# Shaping a minibinder against a Copia-like N-terminal domain

The target is a retrotransposon Copia-like N-terminal domain-containing protein from the Solanaceae, and the binder is a 92-residue minibinder.

Target sequence: MSNLSKLEFVALDVTGKNYLSWVLNAEIHLAAKGFDATITQGNEASSQDKAKTMIFIHHHLDEGLKIEYLTVKDSLELWTDLKERYDHLKATMLPTARYE

Starting binder: SRRRRARPRTPAARARLRRARRAAAIVRLGARAVRRLRELRDVADEDQLNDLINVVVRFGEASLEWIREEDEDGDLADAKEEIEDQVAEARQ

Modelled complex:
């Protein structure tokens, strides 16, 4: 776990400008810690693992975001809420249909 | 008459299993990250793409350093090769 601490990454900006790199970094760090299940739909992750994931995500949120999400208590819920707020890939990755 | 289904019972045997599992998970995550980078290449702006490339490369490099320090008897050689391939692909 600690040997990957060299992968420091910047907290999620309130504007979401760094969301793409932030989410990839967070997924990598959580997977390295064995916490993949805590952010997976339908998971049976332990309460302890979910709590550790919550601490990790909050540690990597801008201070305003920490306060805004203080009442969210489930790691998958927090992860999903952030994705819905900041992941605009559908708008930017929409395939262009060919009309021929 | 080998006992292929015996569970590792010693601390050293459990540590060896944990390292193998961690390496396999790292390879799978790296493969997913490379695929994500490939998908985003057409839509990310240049700065976003450079940031994404750096995430993949730095993860792979840290993982290779971990393998160099922790591998015993070449147990992680396949994982090492896969991670090297992932880093090379991210950089192209």
């Amino acid at each position: 776990m600690s040997n990957l601490s060299k992968l420091e990454f910047v907290a999620l900006d309130v504007t979401g400008k760094n969301y793409l790199s932030w989410v990839l970094n967070a997924e990598i760090h959580l997977a390295a810690k064995g916490f993949d299940a805590t952010i997976t739909q339908g998971n049976e992750a332990s309460s302890q693992d979910k709590a550790k994931t919550m601490i990790f995500i909050h540690h990597h949120l801008d201070e305003g975001l920490k306060i805004e999400y203080l009442t969210v208590k489930d790691s998958l819920e927090l992860w999903t809420d952030l994705k819905e707020r900041y992941d605009h890939l559908k708008a930017t990755m929409l395939p262009t249909a060919r009309y021929e | 008459s080998r006992r292929r289904r015996a569970r590792p019972r010693t601390p050293a045997a459990r540590a060896r299993l944990r390292r193998a599992r961690r390496a396999a998970a790292i390879v799978r995550l790296g493969a997913r990250a490379v695929r994500r980078l490939r998908e985003l290449r057409d839509v990310a702006d240049e700065d976003q793409l450079n940031d994404l490339i750096n995430v993949v490369v730095r993860f792979g490099e840290a993982s290779l350093e971990w393998i160099r320090e922790e591998d015993e008897d070449g147990d992680l050689a396949d994982a090492k090769e896969e991670i090297e391939d992932q880093v090379a692909e991210a950089r192209q």

The site centers on a target helix that presents L20, S21, L24, N25, E27, I28 and A31, with L7 and L89 nearby. From the binder's helix 1, L29 rests on the target's I28 and A31, R32 forms a salt bridge with E27, and L40 meets L89. From helix 2, L52 lies against the target's L20 and L24, V55 against S21, L24 and N25, F59 against I28, and A62 against L7.

All structures and outcomes here are computed predictions, not laboratory measurements. Each variant carries one replacement in the binder and is compared with the parent, the best design up to that point.

## The middle of the site

Incorporating L29R is predicted to reduce affinity sharply. The parent's leucine covers the target's I28 and A31, whereas the arginine variant cannot be placed on the target with any certainty. A likely reason is that burying a charge against nonpolar side chains strips it of water and offers little in return. Leucine stays.

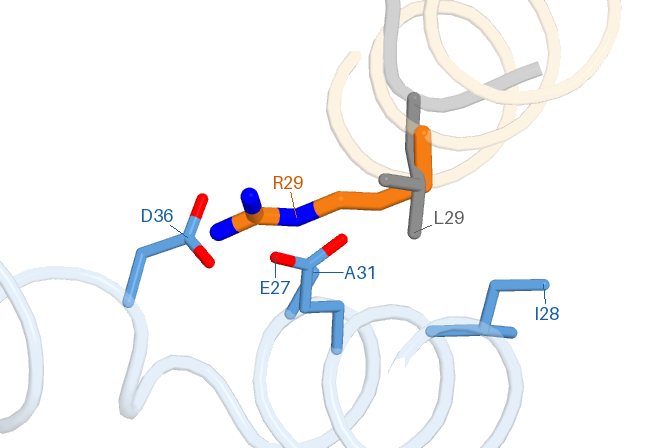
L29R, overlaid on the parent's pose near target E27, I28, A31 and D36, with the old side chain in gray, the new one in orange and target residues in blue. Dashes in these pictures mark polar contacts in a single prediction; the text follows the consensus of the predictions, so the two can differ.

In the model, D51N renders the binder far less sticky toward the target. The aspartate, on helix 2, only grazes the target's S21, yet exchanging it for a neutral amide of similar size leaves no dependable bound arrangement. So slight a contact does not explain the result, and the parent is kept.

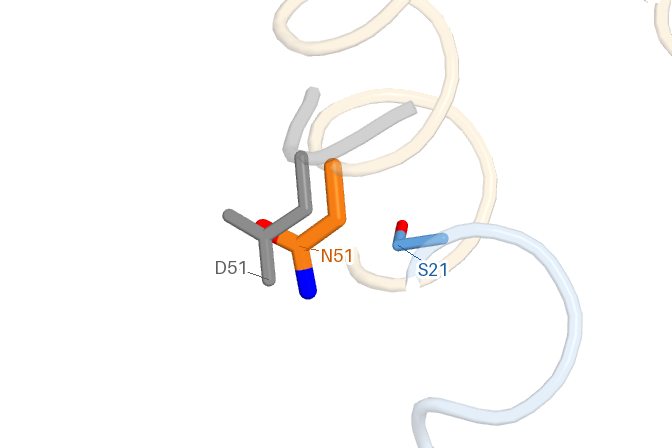
D51N beside target S21.

It would seem that F59N leaves predicted affinity higher. Phenylalanine offers only a nonpolar contact with the target's I28. Asparagine keeps that contact, adds one with L4, and hydrogen bonds to the target's N25 and H29, which suggests that this partly polar spot suits an amide.

The binder also shifts. Its R58 gains a hydrogen bond to the backbone of the target's E8, its L29 trades A31 for E27, and its L40 leaves L89. This variant becomes the parent.

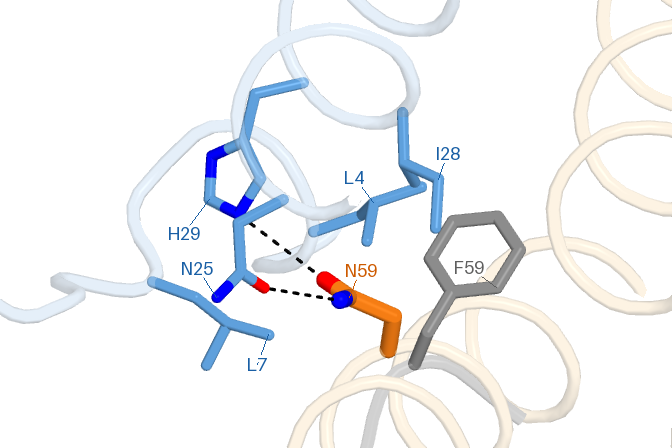
F59N among target L4, L7, N25, I28 and H29.

## Helix 2 near the target's L4 and L7

Applied to this parent, A62S is predicted to be highly detrimental to binding. The alanine now sits against the target's L4, but serine holds no lasting contact and the binder moves. A hydroxyl is probably a poor neighbor for a leucine side chain, which cannot hydrogen bond to it. Alanine is retained.

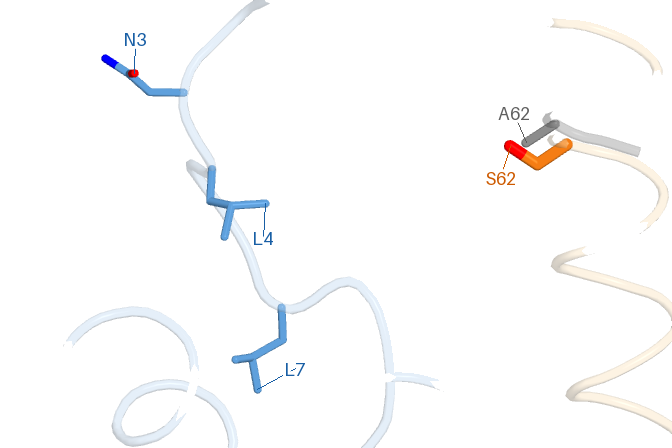
A62S near target N3, L4 and L7.

Adding N59Q should make modelled binding much weaker. Glutamine still touches the target's I28 but loses the L4 contact and the hydrogen bonds to N25 and H29. The binder shifts, bringing its A33 onto the target's L24 and breaking the bond from its R58 to the E8 backbone. One extra methylene apparently carries the amide out of register with its partners, so asparagine stays.

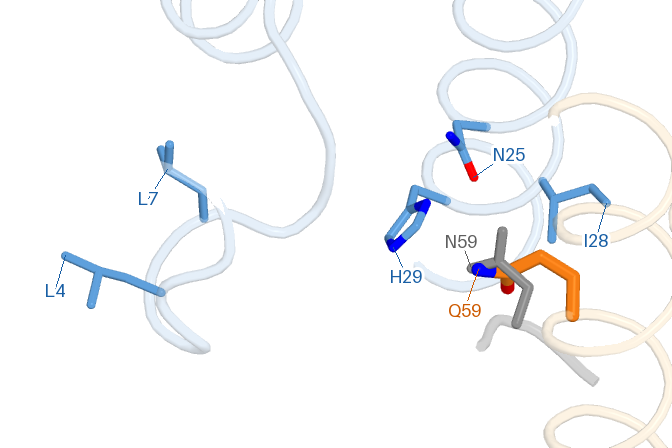
N59Q among target L4, L7, N25, I28 and H29.

Incorporating A62L is expected to cut affinity severely. Leucine meets the target's L7 in place of L4, and the binder's R58 again loses its hold on the E8 backbone. Taken with the serine variant, this suggests that position 62 needs a side chain that is both nonpolar and small. The parent is unchanged.

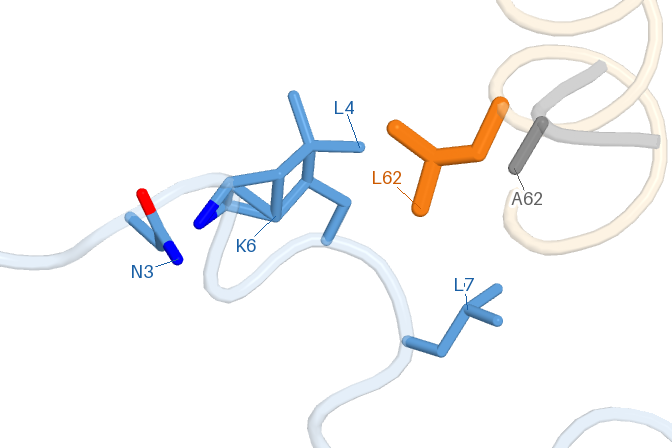
A62L near target N3, L4, K6 and L7.

## Along the target's central helix

As modelled, V55A makes the binder stickier toward the target. Valine and alanine both rest on the target's S21, but the binder settles differently with the smaller residue. Its I26 gains a contact with the target's I28, its A33 meets L24, and its R36 forms a salt bridge with D87, while its N59 gives up the hydrogen bond to H29.

Trimming a branched side chain on helix 2 plausibly lets helix 1 seat more fully, so the benefit may arise away from the replacement itself. The new parent carries F59N+V55A.

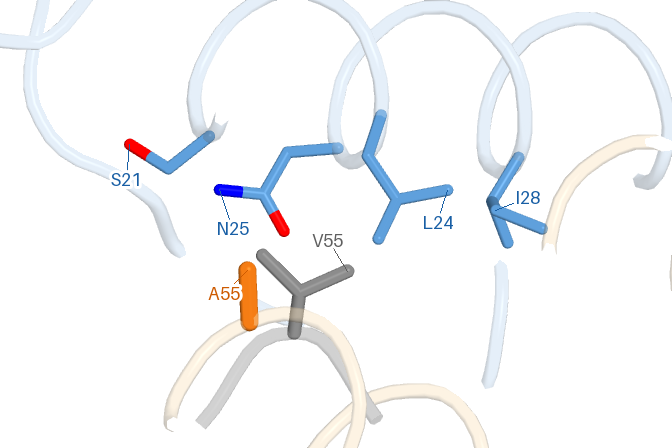
V55A facing target S21, L24, N25 and I28.

On this parent, L29R appears to leave predicted affinity far lower. The leucine now lies against the target's E27 and I28, and with arginine there is once more no reliable placement. Although the glutamate could in principle pair with arginine, the position seems to depend on nonpolar packing in both settings. Leucine is kept.

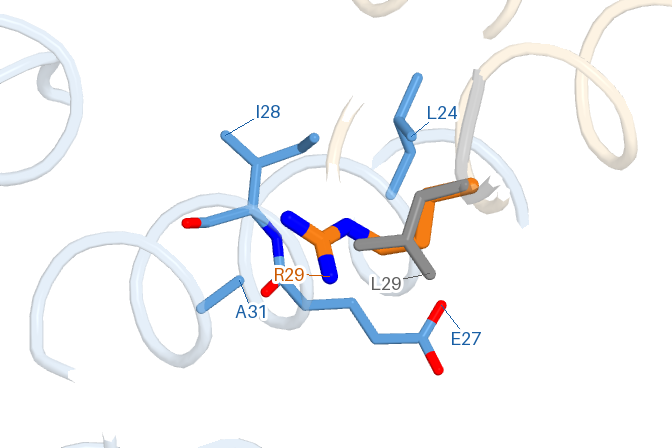
L29R, overlaid on the parent's pose near target L24, E27, I28 and A31.

Q48E, on helix 2, is predicted to be about neutral for binding. Glutamine merely brushes the target's K17, while glutamate lies against it and forms a salt bridge with K90. The binder's A62 also picks up the target's L4, but its D51 loses a hydrogen bond to S21. These changes may cancel, and a salt bridge open to water often adds little. The replacement is not carried forward.

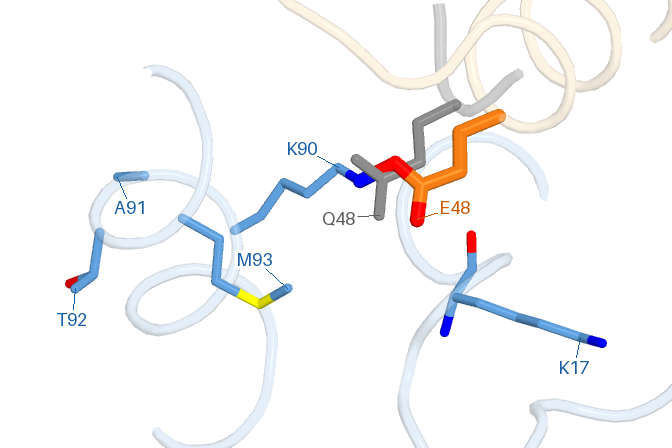
Q48E near target K17, K90 and M93.

Adding A33I to helix 1 should make computed binding much weaker. Both residues touch the target's L24, so isoleucine finds no new partner, and the binder's I26 loses a contact with the target's L4. The branched side chain may prop the helix away from a surface that alanine already fits. Alanine stays.

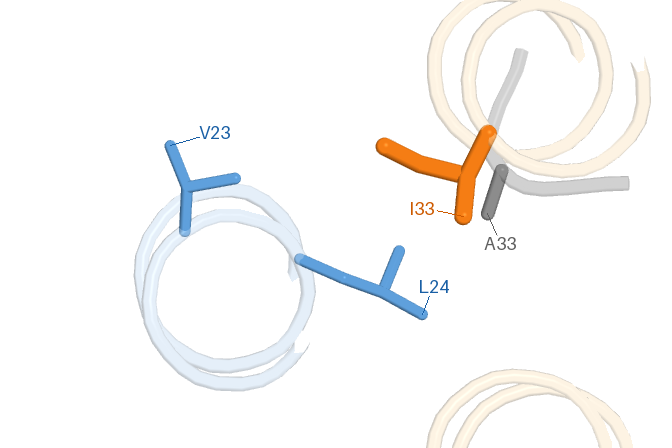
A33I against target V23 and L24.

Incorporating D51S is predicted to reduce affinity. In this parent the aspartate hydrogen bonds to the target's S21, and serine does the same. Preserving that bond is therefore not sufficient, and the contacts leave the decline unexplained. Aspartate is retained.

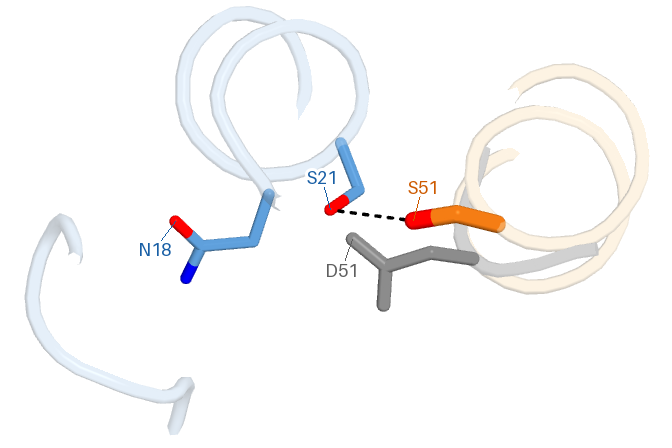
D51S near target N18 and S21.

## The target's N terminus and the rim of the site

In the prediction, S63L renders the binder stickier toward the target. Serine, on helix 2, touches the target's L4, while leucine reaches both L4 and M1. The binder's R22 and I26 also close on M1. Its I26 exchanges the target's L4 for A32, its R22 loses packing against that alanine, and its D51 loses the bond to S21.

Leucine probably helps gather a hydrophobic cluster around the target's first residues, shielding them from water. The parent now carries F59N+V55A+S63L.

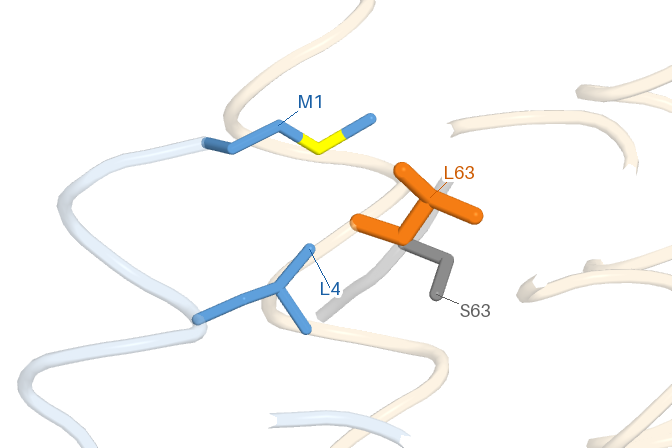
S63L against target M1 and L4.

It would seem that R32A leaves predicted affinity about where it was. The arginine began in a salt bridge with the target's E27, but in this parent it hardly reaches that residue. Alanine makes no persistent contact, and the binder's A62 gains one with the target's L7. There is apparently little left to lose at position 32, and the parent stands.

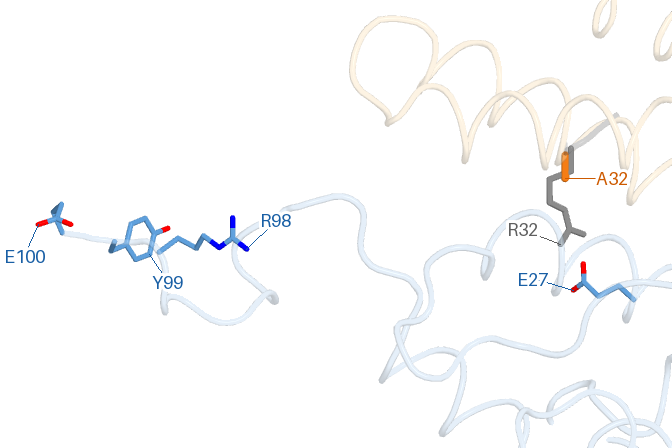
R32A near target E27, R98, Y99 and E100.

Applied to helix 1, E39K is predicted to be essentially neutral for binding. Glutamate and lysine each just skim the target's M93. Indifference to a charge reversal suggests that this side chain faces mostly solvent. Glutamate is kept.

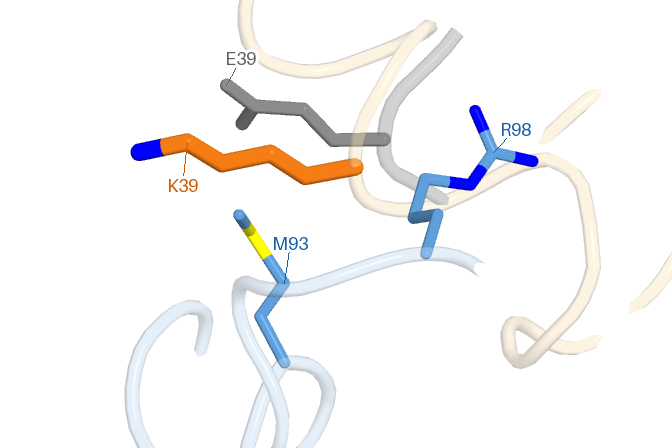
E39K near target M93 and R98.

Adding R36M should make modelled binding little different. Arginine's salt bridge with the target's D87 gives way to a nonpolar contact between methionine and L89. With both an acid and a leucine within reach, the position seems able to use either chemistry to similar effect. Arginine stays.

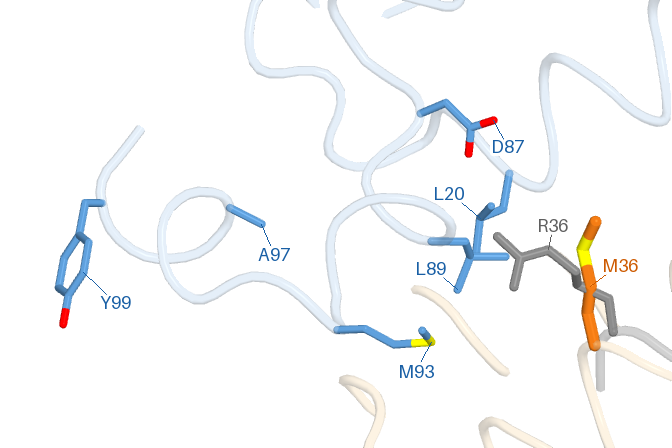
R36M near target L20, D87, L89 and M93.

Incorporating Q48R is not expected to alter affinity appreciably. Glutamine lightly touches the target's K17, L20 and L89, and arginine keeps only a faint contact with K17. As with glutamate earlier, a charge here has little net effect, consistent with an exposed edge position. The parent is retained.

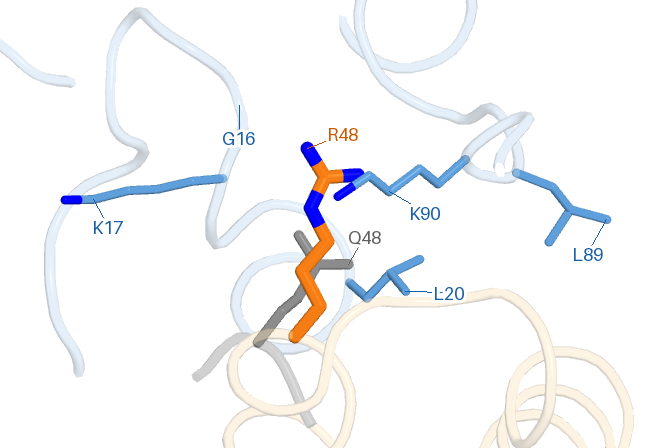
Q48R near target K17, L20, L89 and K90.

In the model, A25R leaves the binder about as sticky as before. Alanine, on helix 1, grazes the target's A31. Arginine also brushes the target's D36 but forms no salt bridge, so proximity to an opposite charge seems insufficient. The replacement is set aside.

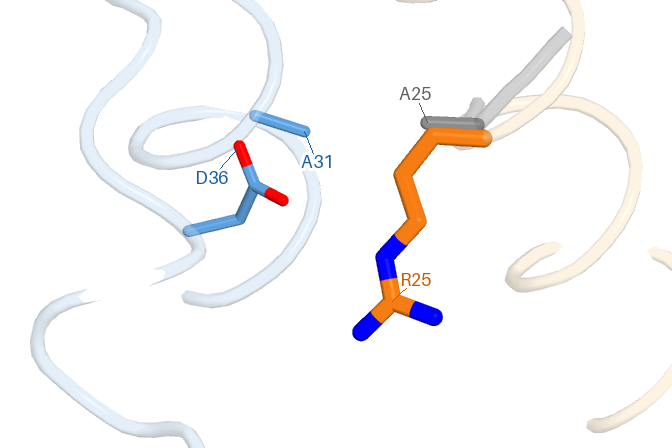
A25R near target A31 and D36.

D51W appears to leave predicted affinity roughly unchanged. Aspartate now makes only glancing contact with the target's N18 and S21, while tryptophan lies against K17 and N18. A negative charge is thus not essential in this parent. The new packing might offset whatever aspartate supplies, but asparagine and serine were tried on different parents, so no simple rule follows. Aspartate stays.

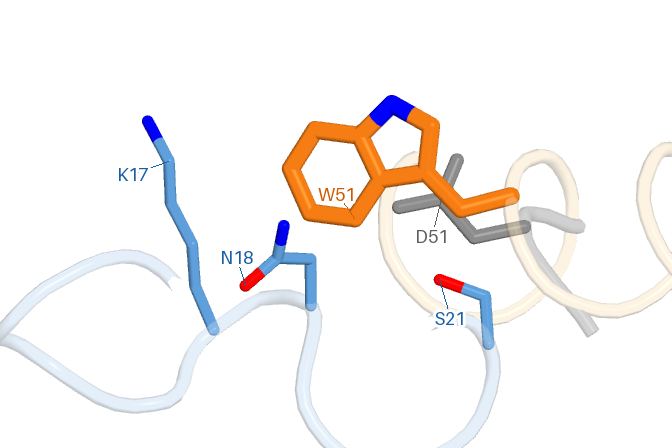
D51W near target K17, N18 and S21.

## The assembled interface

The best design overall is F59N+V55A+S63L. It is predicted to bind far better than the starting binder, and its modelled interface is well defined.

Final binder: SRRRRARPRTPAARARLRRARRAAAIVRLGARAVRRLRELRDVADEDQLNDLINAVVRNGEALLEWIREEDEDGDLADAKEEIEDQVAEARQ

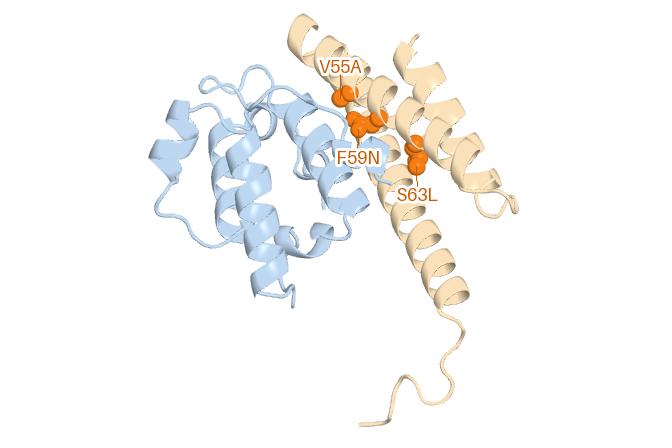
The final complex, with the target in pale blue, the binder in pale orange and the side chains that differ from the start as orange spheres.

The predictions favor nonpolar coverage of the target's central helix and N terminus. The binder's I26 and L29 cover the target's I28, its A33, L52 and V56 surround L24, and its L40 meets L89 and M93. Leucine is preferred to serine at binder position 63, where it touches the target's M1 and L4, with the binder's R22, I26 and W66 also gathered around M1.

Where the chains appear to approach closely, the predictions favor small side chains, with alanine at binder positions 33, 55 and 62. At position 59 they favor asparagine, whose short amide hydrogen bonds to the target's N25 while the side chain lies against I28. Further polar links run from the binder's R58 to the E8 backbone, its R22 to the A32 backbone, its R36 to D87, and its A62 backbone to N3.

The predictions argue against arginine at binder position 29, isoleucine at 33, glutamine or phenylalanine at 59, and serine or leucine at 62. Position 51 calls for caution, since asparagine and serine lower predicted affinity there although tryptophan is tolerated. Positions 25, 32, 36, 39 and 48 accept the replacements tried without clear gain, so the predictions favor attention to fit within the interface over changes of charge at its rim.